Substitutions in a minibinder directed at archaeal ribosomal protein L6

The target is an archaeal 50S ribosomal protein L6, or possibly one domain of it: MKKHIKVAIEIPKGVIITREGSAIKVKGPKGEIKRETGTRSVEILISQESITLEREKATKREKSKMFSLRAHINNAIRNVQQSSSYKLKICASHFPMNVTVQKGVLTIKNFVGEKVPRVMKLPQNVEVAVSGDTITVTGTDGETVGRTAGLIEQFSQVKEKDRRIFQDGIYIVEKEGVQV

The starting binder has 93 residues: SRREREIERYERLIEWLDRRMDRAAEKYFREVHRLQREYARSMDAAGGEDELEVMDRIAAKLRRSRNRFRRRMRILNRAVDRAEEKIEELEAQ

Here is the predicted structure of the unmutated complex.
């Protein structure tokens, strides 16, 4: 069954939405985010106060794409108003780790005495900084920030014979300003 | 004595289980390094737009490898616990 579907999203003050080809660019005080629309069948009308998605005879698939796009736009609006931040703690008891970030690559040397460094290429649009025993991952896209922090933690899992001693590693200790 | 020989048998079983735990940990450690290299290659090929998919896929593989490792370690640790209990029972006789 095909139905006329029209969805409007309010644009808060300080947020500017423009169209760049097949994508929508959302700009706000904390940065900007680009999202692919993923469809040519949905009409997108952008004003100063709102963005409207409309389709006169929407199929079920088109309806699903419209609601997915609405969710992406809402998330982008939220993210450009509030940056995301995760903190991780470097924990080492016997082998002091050396953690560096250079040219988009995080490198862990001397992880539990390993002679081969562990390396992780970082995704675009995140900033990773190391200060003392703390790693801070920031960016406007909360999904990318969170996944980056999670992978750093997962790549730093300690080889362990006795499960009672899982102290060495790099662990997430703060998510979005909330201690974990 | 007969009791002392049986205790030694359990002590050797514990040593064997310990070596198997070492091998399981080494295998898991090598798997993490292999996945690190796969991640790097996949991120190079992704061109930026597919980075989240690569990160999700590699995270899932890491999680599965860790879960297999933890399951095997639980089984081996329980076997060690049972052997230690037997030694304590024999020493109390």
């Amino acid at each position: 069954m095909k139905k006329h579907i029209k969805v409007a999203i309010e644009i808060p003050k300080g947020v500017i939405i423009t169209r760049e080809g097949s994508a929508i660019k959302v700009k706000g005080p904390k940065g900007e985010i680009k999202r692919e629309t993923g469809t040519r069948s949905v009409e997108i009308l952008i004003s100063q106060e709102s963005i409207t998605l409309e389709r006169e005879k929407a199929t079920k698939r088109e309806k699903s794409k419209m609601f997915s796009l609405r969710a992406h736009i809402n998330n982008a609006i939220r993210n450009v108003q509030q940056s995301s931040s995760y903190k991780l703690k470097i924990c080492a008891s016997h082998f002091p780790m050396n953690v560096t970030v250079q040219k988009g690559v995080l490198t862990i040397k001397n992880f539990v005495g390993e002679k081969v460094p562990r390396v992780m290429k970082l995704p675009q649009n995140v900033e990773v900084a190391v200060s003392g025993d703390t790693i801070t991952v920031t960016g406007t896209d909360g999904e990318t920030v969170g996944r980056t922090a999670g992978l750093i933690e997962q790549f730093s899992q300690v080889k362990e014979k006795d499960r009672r001693i899982f102290q060495d590693g790099i662990y997430i200790v703060e998510k979005e300003g909330v201690q974990v | 004595s007969r009791r002392e020989r049986e205790i030694e048998r359990y002590e050797r079983l514990i040593e064997w289980l310990d070596r198997r735990m070492d091998r399981a940990a080494e295998k898991y450690f090598r798997e993490v390094h292999r996945l690190q290299r796969e991640y790097a290659r996949s991120m190079d090929a992704a061109g930026g737009e597919d980075e989240l998919e690569v990160m999700d896929r590699i995270a899932a593989k890491l999680r599965r490898s860790r879960n297999r490792f933890r399951r095997r370690m639980r089984i081996l640790n329980r076997a060690v616990d049972r052997a230690e209990e037997k030694i304590e029972e024999l020493e109390a006789q």

The site on the target combines a helical face (Thr144, Arg147, Thr148, Leu151, Gln154, Phe155), a strand (Arg118 to Lys121) and loops bearing Glu114, Pro123, Lys159 and Lys161. Two binder helices lie across it. All structures and binding changes described here are computed, not measured. Each mutant is made from, and compared with, the best design so far, called the incumbent.

Introduced into the binder, Met55→Ser lowers the predicted affinity. On the second helix, Met55 rests against the target's Pro123, Arg147, Thr148 and Leu151, whereas the mutant cannot be placed reliably. Serine is probably too short and polar to fill this largely nonpolar hollow.

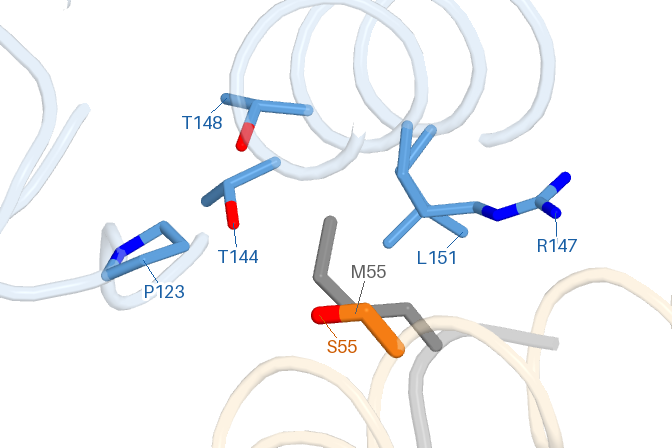
Met55→Ser near target Pro123, Arg147, Thr148 and Leu151, with the old side chain gray, the new one orange and target residues blue. Throughout, dashed lines are the polar contacts of just the one model drawn; the description keeps to bonds found in a majority of the models.

Phe29→Lys, placed in the incumbent's first helix, shifts predicted binding favorably and is carried forward. Phenylalanine touches the target's Val112, Glu114 and Lys159; lysine keeps the last two, despite sharing the charge of Lys159. Elsewhere, binder Met21, Phe69 and Arg70 gain contacts with target Lys161, Lys159 and Gln157, respectively. These charged surroundings may suit a polar side chain better than an aromatic ring.

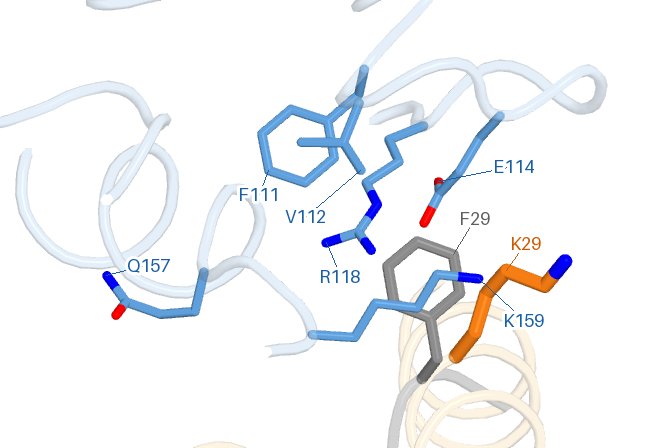
Phe29→Lys with target Val112, Glu114 and Lys159.

The computed outcome for Glu51→Gln is a wash. Both second-helix side chains touch the target's Pro123 and hydrogen-bond to the backbone of its Gln124, an interaction that needs no negative charge.

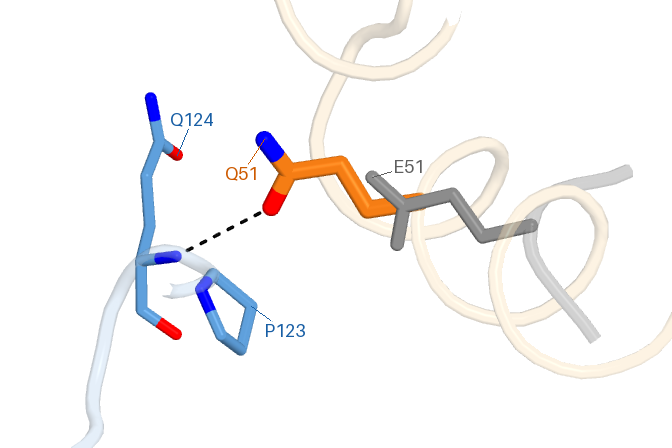
Glu51→Gln with target Pro123 and Gln124.

With Met73→His, predicted affinity is conserved. This second-helix position trades the target's Lys161 for Glu160. Binder Asp18 and Asp22 lose their salt bridges to Lys161, while Asn77 and Glu84 engage target Arg163, so losses and gains may cancel.

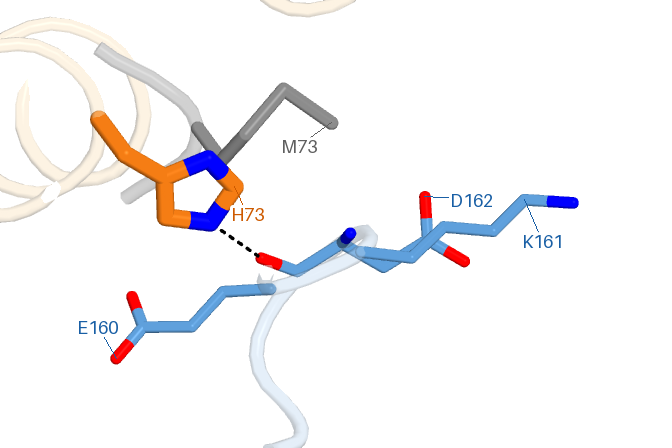
Met73→His with target Glu160, Lys161 and Asp162.

Asn77→Lys leaves modelled binding where it was. Late in the second helix, asparagine hydrogen-bonds to the backbone of target Lys161, which lysine only grazes. That bond appears dispensable.

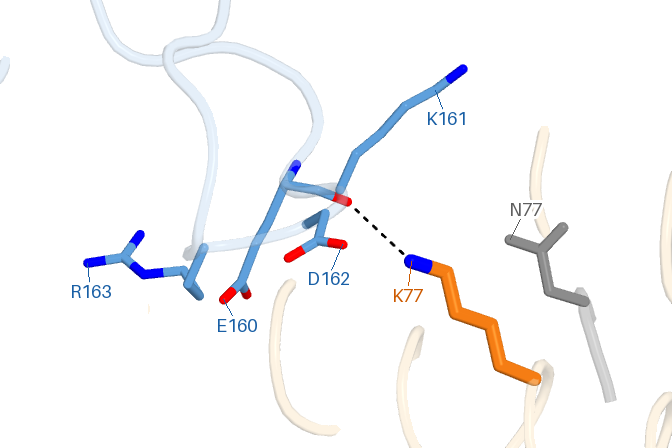
Asn77→Lys with target Glu160, Lys161 and Arg163.

For Leu52→Ile, the prediction is neither gain nor loss. Near the start of the second helix, leucine meets the target's Thr144 and isoleucine meets Arg147 instead. Either aliphatic shape seems to serve.

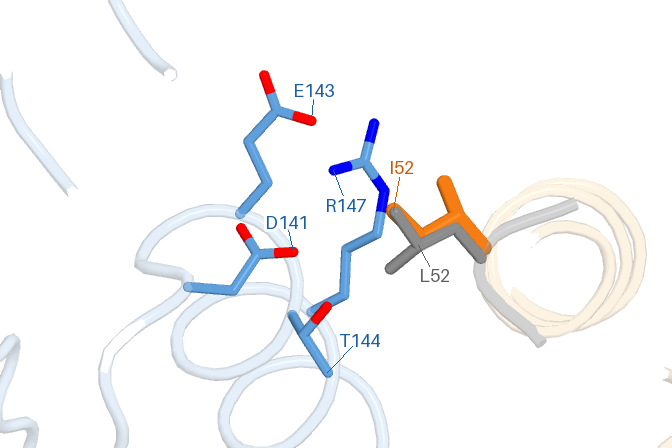
Leu52→Ile with target Thr144 and Arg147, the old binder laid onto the new pose.

Introducing Arg63→Val preserves the expected affinity. Both residues merely brush the target's Gln154 from the second helix, so even a marked change in chemistry has little to disturb.

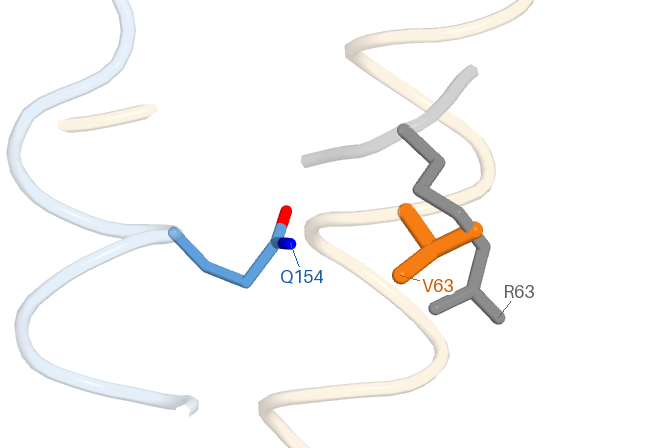
Arg63→Val with target Gln154.

Tyr39→Trp + Leu62→Met shifts predicted binding sharply for the worse. Tyr39, on the first helix, lies against the target's Met120, Lys121, Leu151 and Phe155 and hydrogen-bonds to the Lys121 backbone. Leu62, on the second, covers target Gln154 and Phe155. The mutant has no dependable docked arrangement. Tryptophan may be too bulky for this recess, but the methionine could also be responsible.

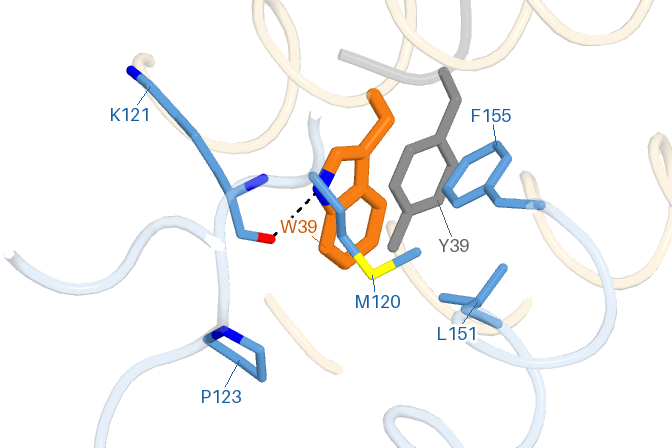
Tyr39→Trp with target Met120, Lys121, Leu151 and Phe155.

Against the incumbent, Glu26→Asp is computed to be a wash. Glutamate reaches from the first helix to form a salt bridge with target Lys159, while the shorter aspartate makes no lasting contact. This bridge seems to contribute little.

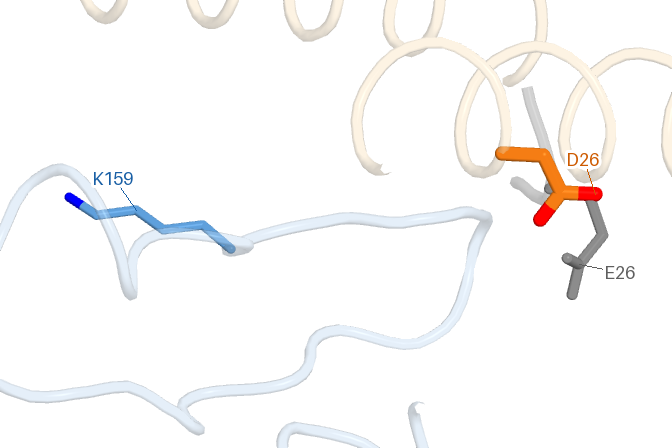
Glu26→Asp with target Lys159.

Gln36→Tyr compromises the predicted affinity. The first-helix tyrosine retains glutamine's contacts with target Arg118 and Phe155 and its hydrogen bond to the Val119 backbone, and it leans on Val119 as well. Binder Ile58 gains target Phe155, but Met21, His33 and Arg70 each lose a contact. The ring may fit locally at the expense of the wider interface.

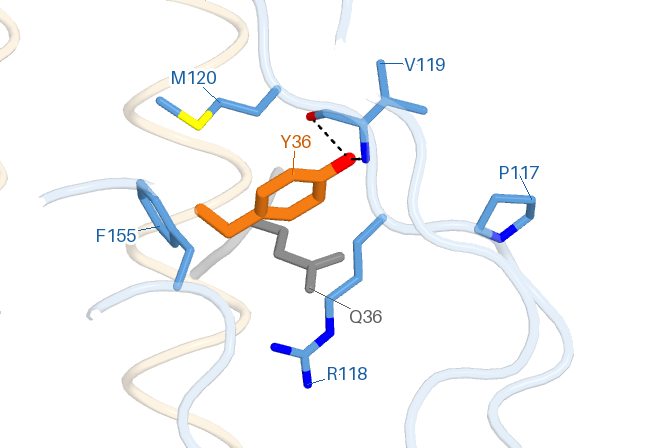
Gln36→Tyr with target Arg118, Val119 and Phe155.

Placed in the incumbent, Lys29→Asp + Arg66→Tyr moves modelled binding favorably, and both substitutions are retained. Aspartate replaces the like-charge pairing with target Lys159 by a salt bridge, although it now sits near the similarly charged Glu114. On the second helix, Tyr66 lies against target Gln157, as arginine did. The charge reversal is a plausible explanation, but its effect cannot be separated from that of the tyrosine.

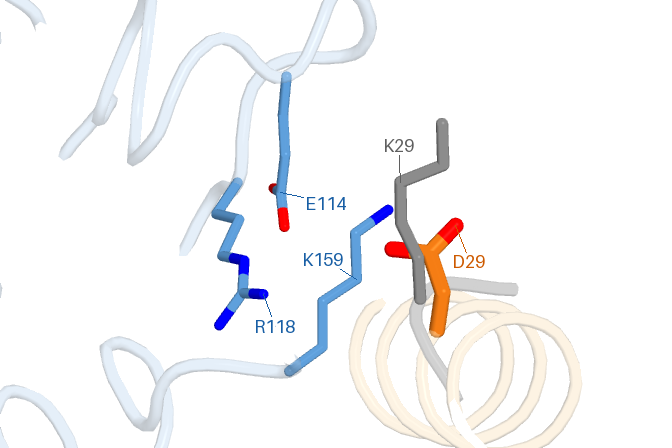
Lys29→Asp with target Glu114, Arg118 and Lys159.

The predicted result for Glu51→Lys + Phe69→Tyr is no appreciable change. Lys51 gives up glutamate's hold on the target's Pro123 and Gln124. Further along the same helix, Tyr69 stays against target Lys159 and adds a hydrogen bond to the Glu160 backbone. The two effects may offset each other, or both may be small.

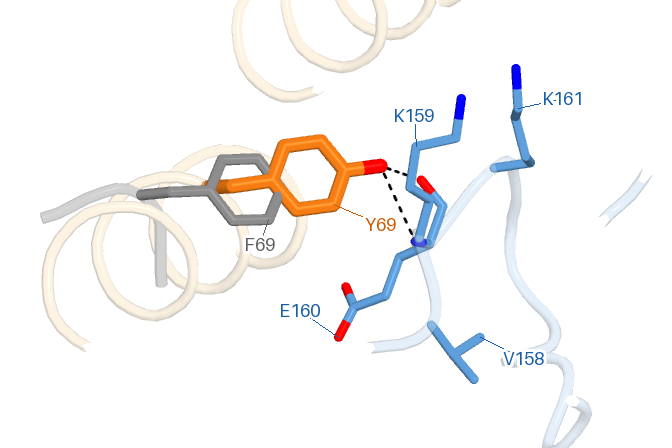
Phe69→Tyr with target Lys159 and Glu160.

Tyr39→His + Phe69→Leu improves the predicted affinity, and this mutant becomes the incumbent. Histidine keeps the contact and backbone hydrogen bond with target Lys121 but relinquishes Met120, Leu151 and Phe155. Leucine still meets target Lys159. Meanwhile, binder Ile58 reaches target Phe155, and Tyr66 hydrogen-bonds to the backbone of target Val158. Smaller side chains may let the helices settle differently, though neither substitution can be credited alone.

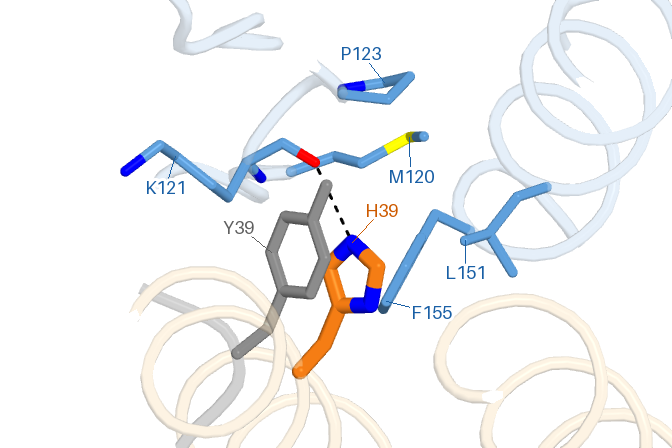
Tyr39→His with target Met120, Lys121, Leu151 and Phe155.

Met21→Trp + Tyr28→His, both on the first helix, shifts computed binding unfavorably. Tryptophan touches target Lys161 as methionine did, but binder Met73 loses that residue, and histidine fails to maintain tyrosine's contact with target Lys159. Poorer cover of these two lysines, whose long aliphatic stems offer nonpolar surface, may explain the decline.

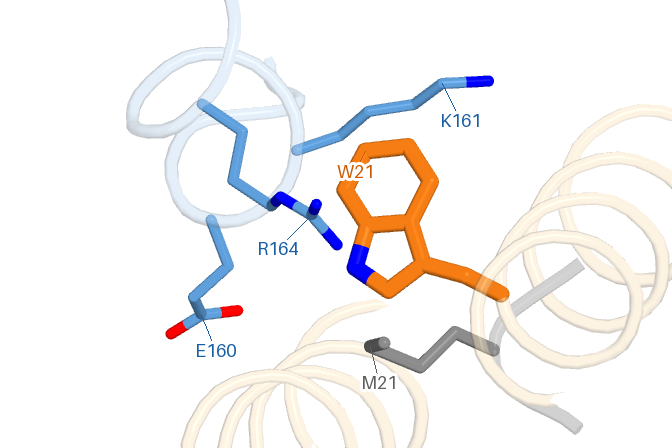
Met21→Trp with target Glu160, Lys161 and Arg164.

The predicted outcome for Met55→Ala is a large loss. Methionine's contacts with the target's Pro123, Arg147 and Leu151 give way to a complex that cannot be modelled with confidence. Since nonpolar alanine falls short as serine did, the position probably needs length and bulk as well as hydrophobicity.

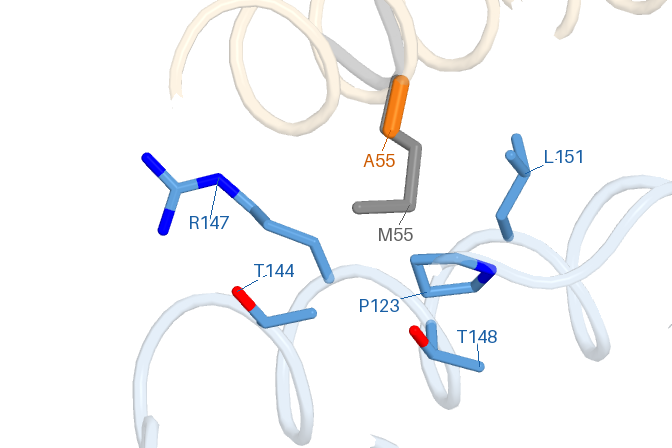
Met55→Ala with target Pro123, Arg147 and Leu151, the mutant laid onto the earlier design's pose.

Leu52→Glu + Ala59→Leu greatly weakens the expected affinity. Leu52 lies against the target's Glu143, Thr144 and Arg147. Glutamate forms a hydrogen bond to Thr144 and a salt bridge to Arg147, but brings its charge close to the acidic Asp141 and Glu143. Two turns along, Leu59 presses on target Leu151 and Gln154, where alanine made a backbone hydrogen bond to Gln154. Repulsion, crowding or both may outweigh the new contacts.

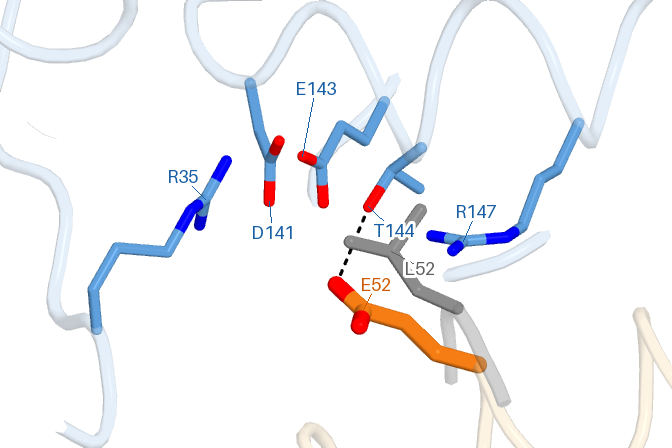
Leu52→Glu with target Asp141, Glu143, Thr144 and Arg147.

The best design overall carries Phe29→Asp (by way of lysine) + Tyr39→His + Arg66→Tyr + Phe69→Leu. Its interface is modelled with confidence, and it is predicted to bind far better than the starting binder: SRREREIERYERLIEWLDRRMDRAAEKYDREVHRLQREHARSMDAAGGEDELEVMDRIAAKLRRSYNRLRRRMRILNRAVDRAEEKIEELEAQ

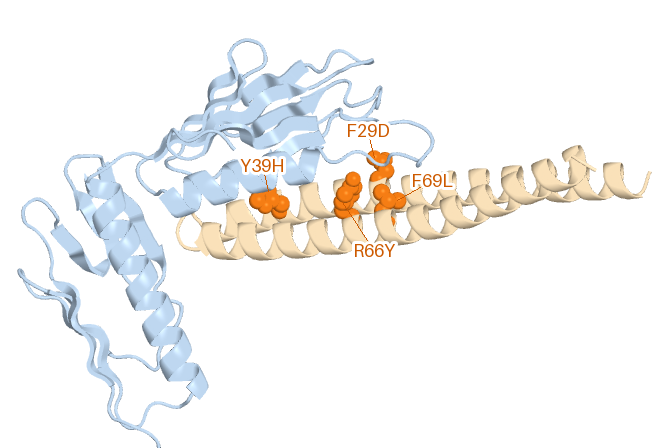
The final complex, with the target pale blue, the binder pale orange and side chains that differ from the start as orange spheres.

The predictions favor, most clearly, a long nonpolar side chain at binder position 55, filling the space between the target's Pro123, Arg147 and Leu151. An aliphatic residue suits position 52, and the best design surrounds target Phe155 with Val32, Gln36, Ile58 and Leu62. Along the target strand, glutamine at 36 and histidine at 39 supply backbone hydrogen bonds with modest bulk. Around the target's Lys159 and Lys161, the favored arrangement combines acidic partners (Asp18, Asp22, Asp29) with side chains that lie along the lysines (Met21, Tyr28, Leu69, Met73), while Tyr66 adjoins target Gln157. Of these, Asp29, His39, Tyr66 and Leu69 are supported only as members of pairs. Positions 26, 51, 63, 73 and 77 tolerate the replacements tried.

The predictions argue against a small residue at 55 and tyrosine at 36. They also disfavor three pairings: Trp39 with Met62, Trp21 with His28, and Glu52 with Leu59, the last of which sets an acid beside the target's Asp141 and Glu143.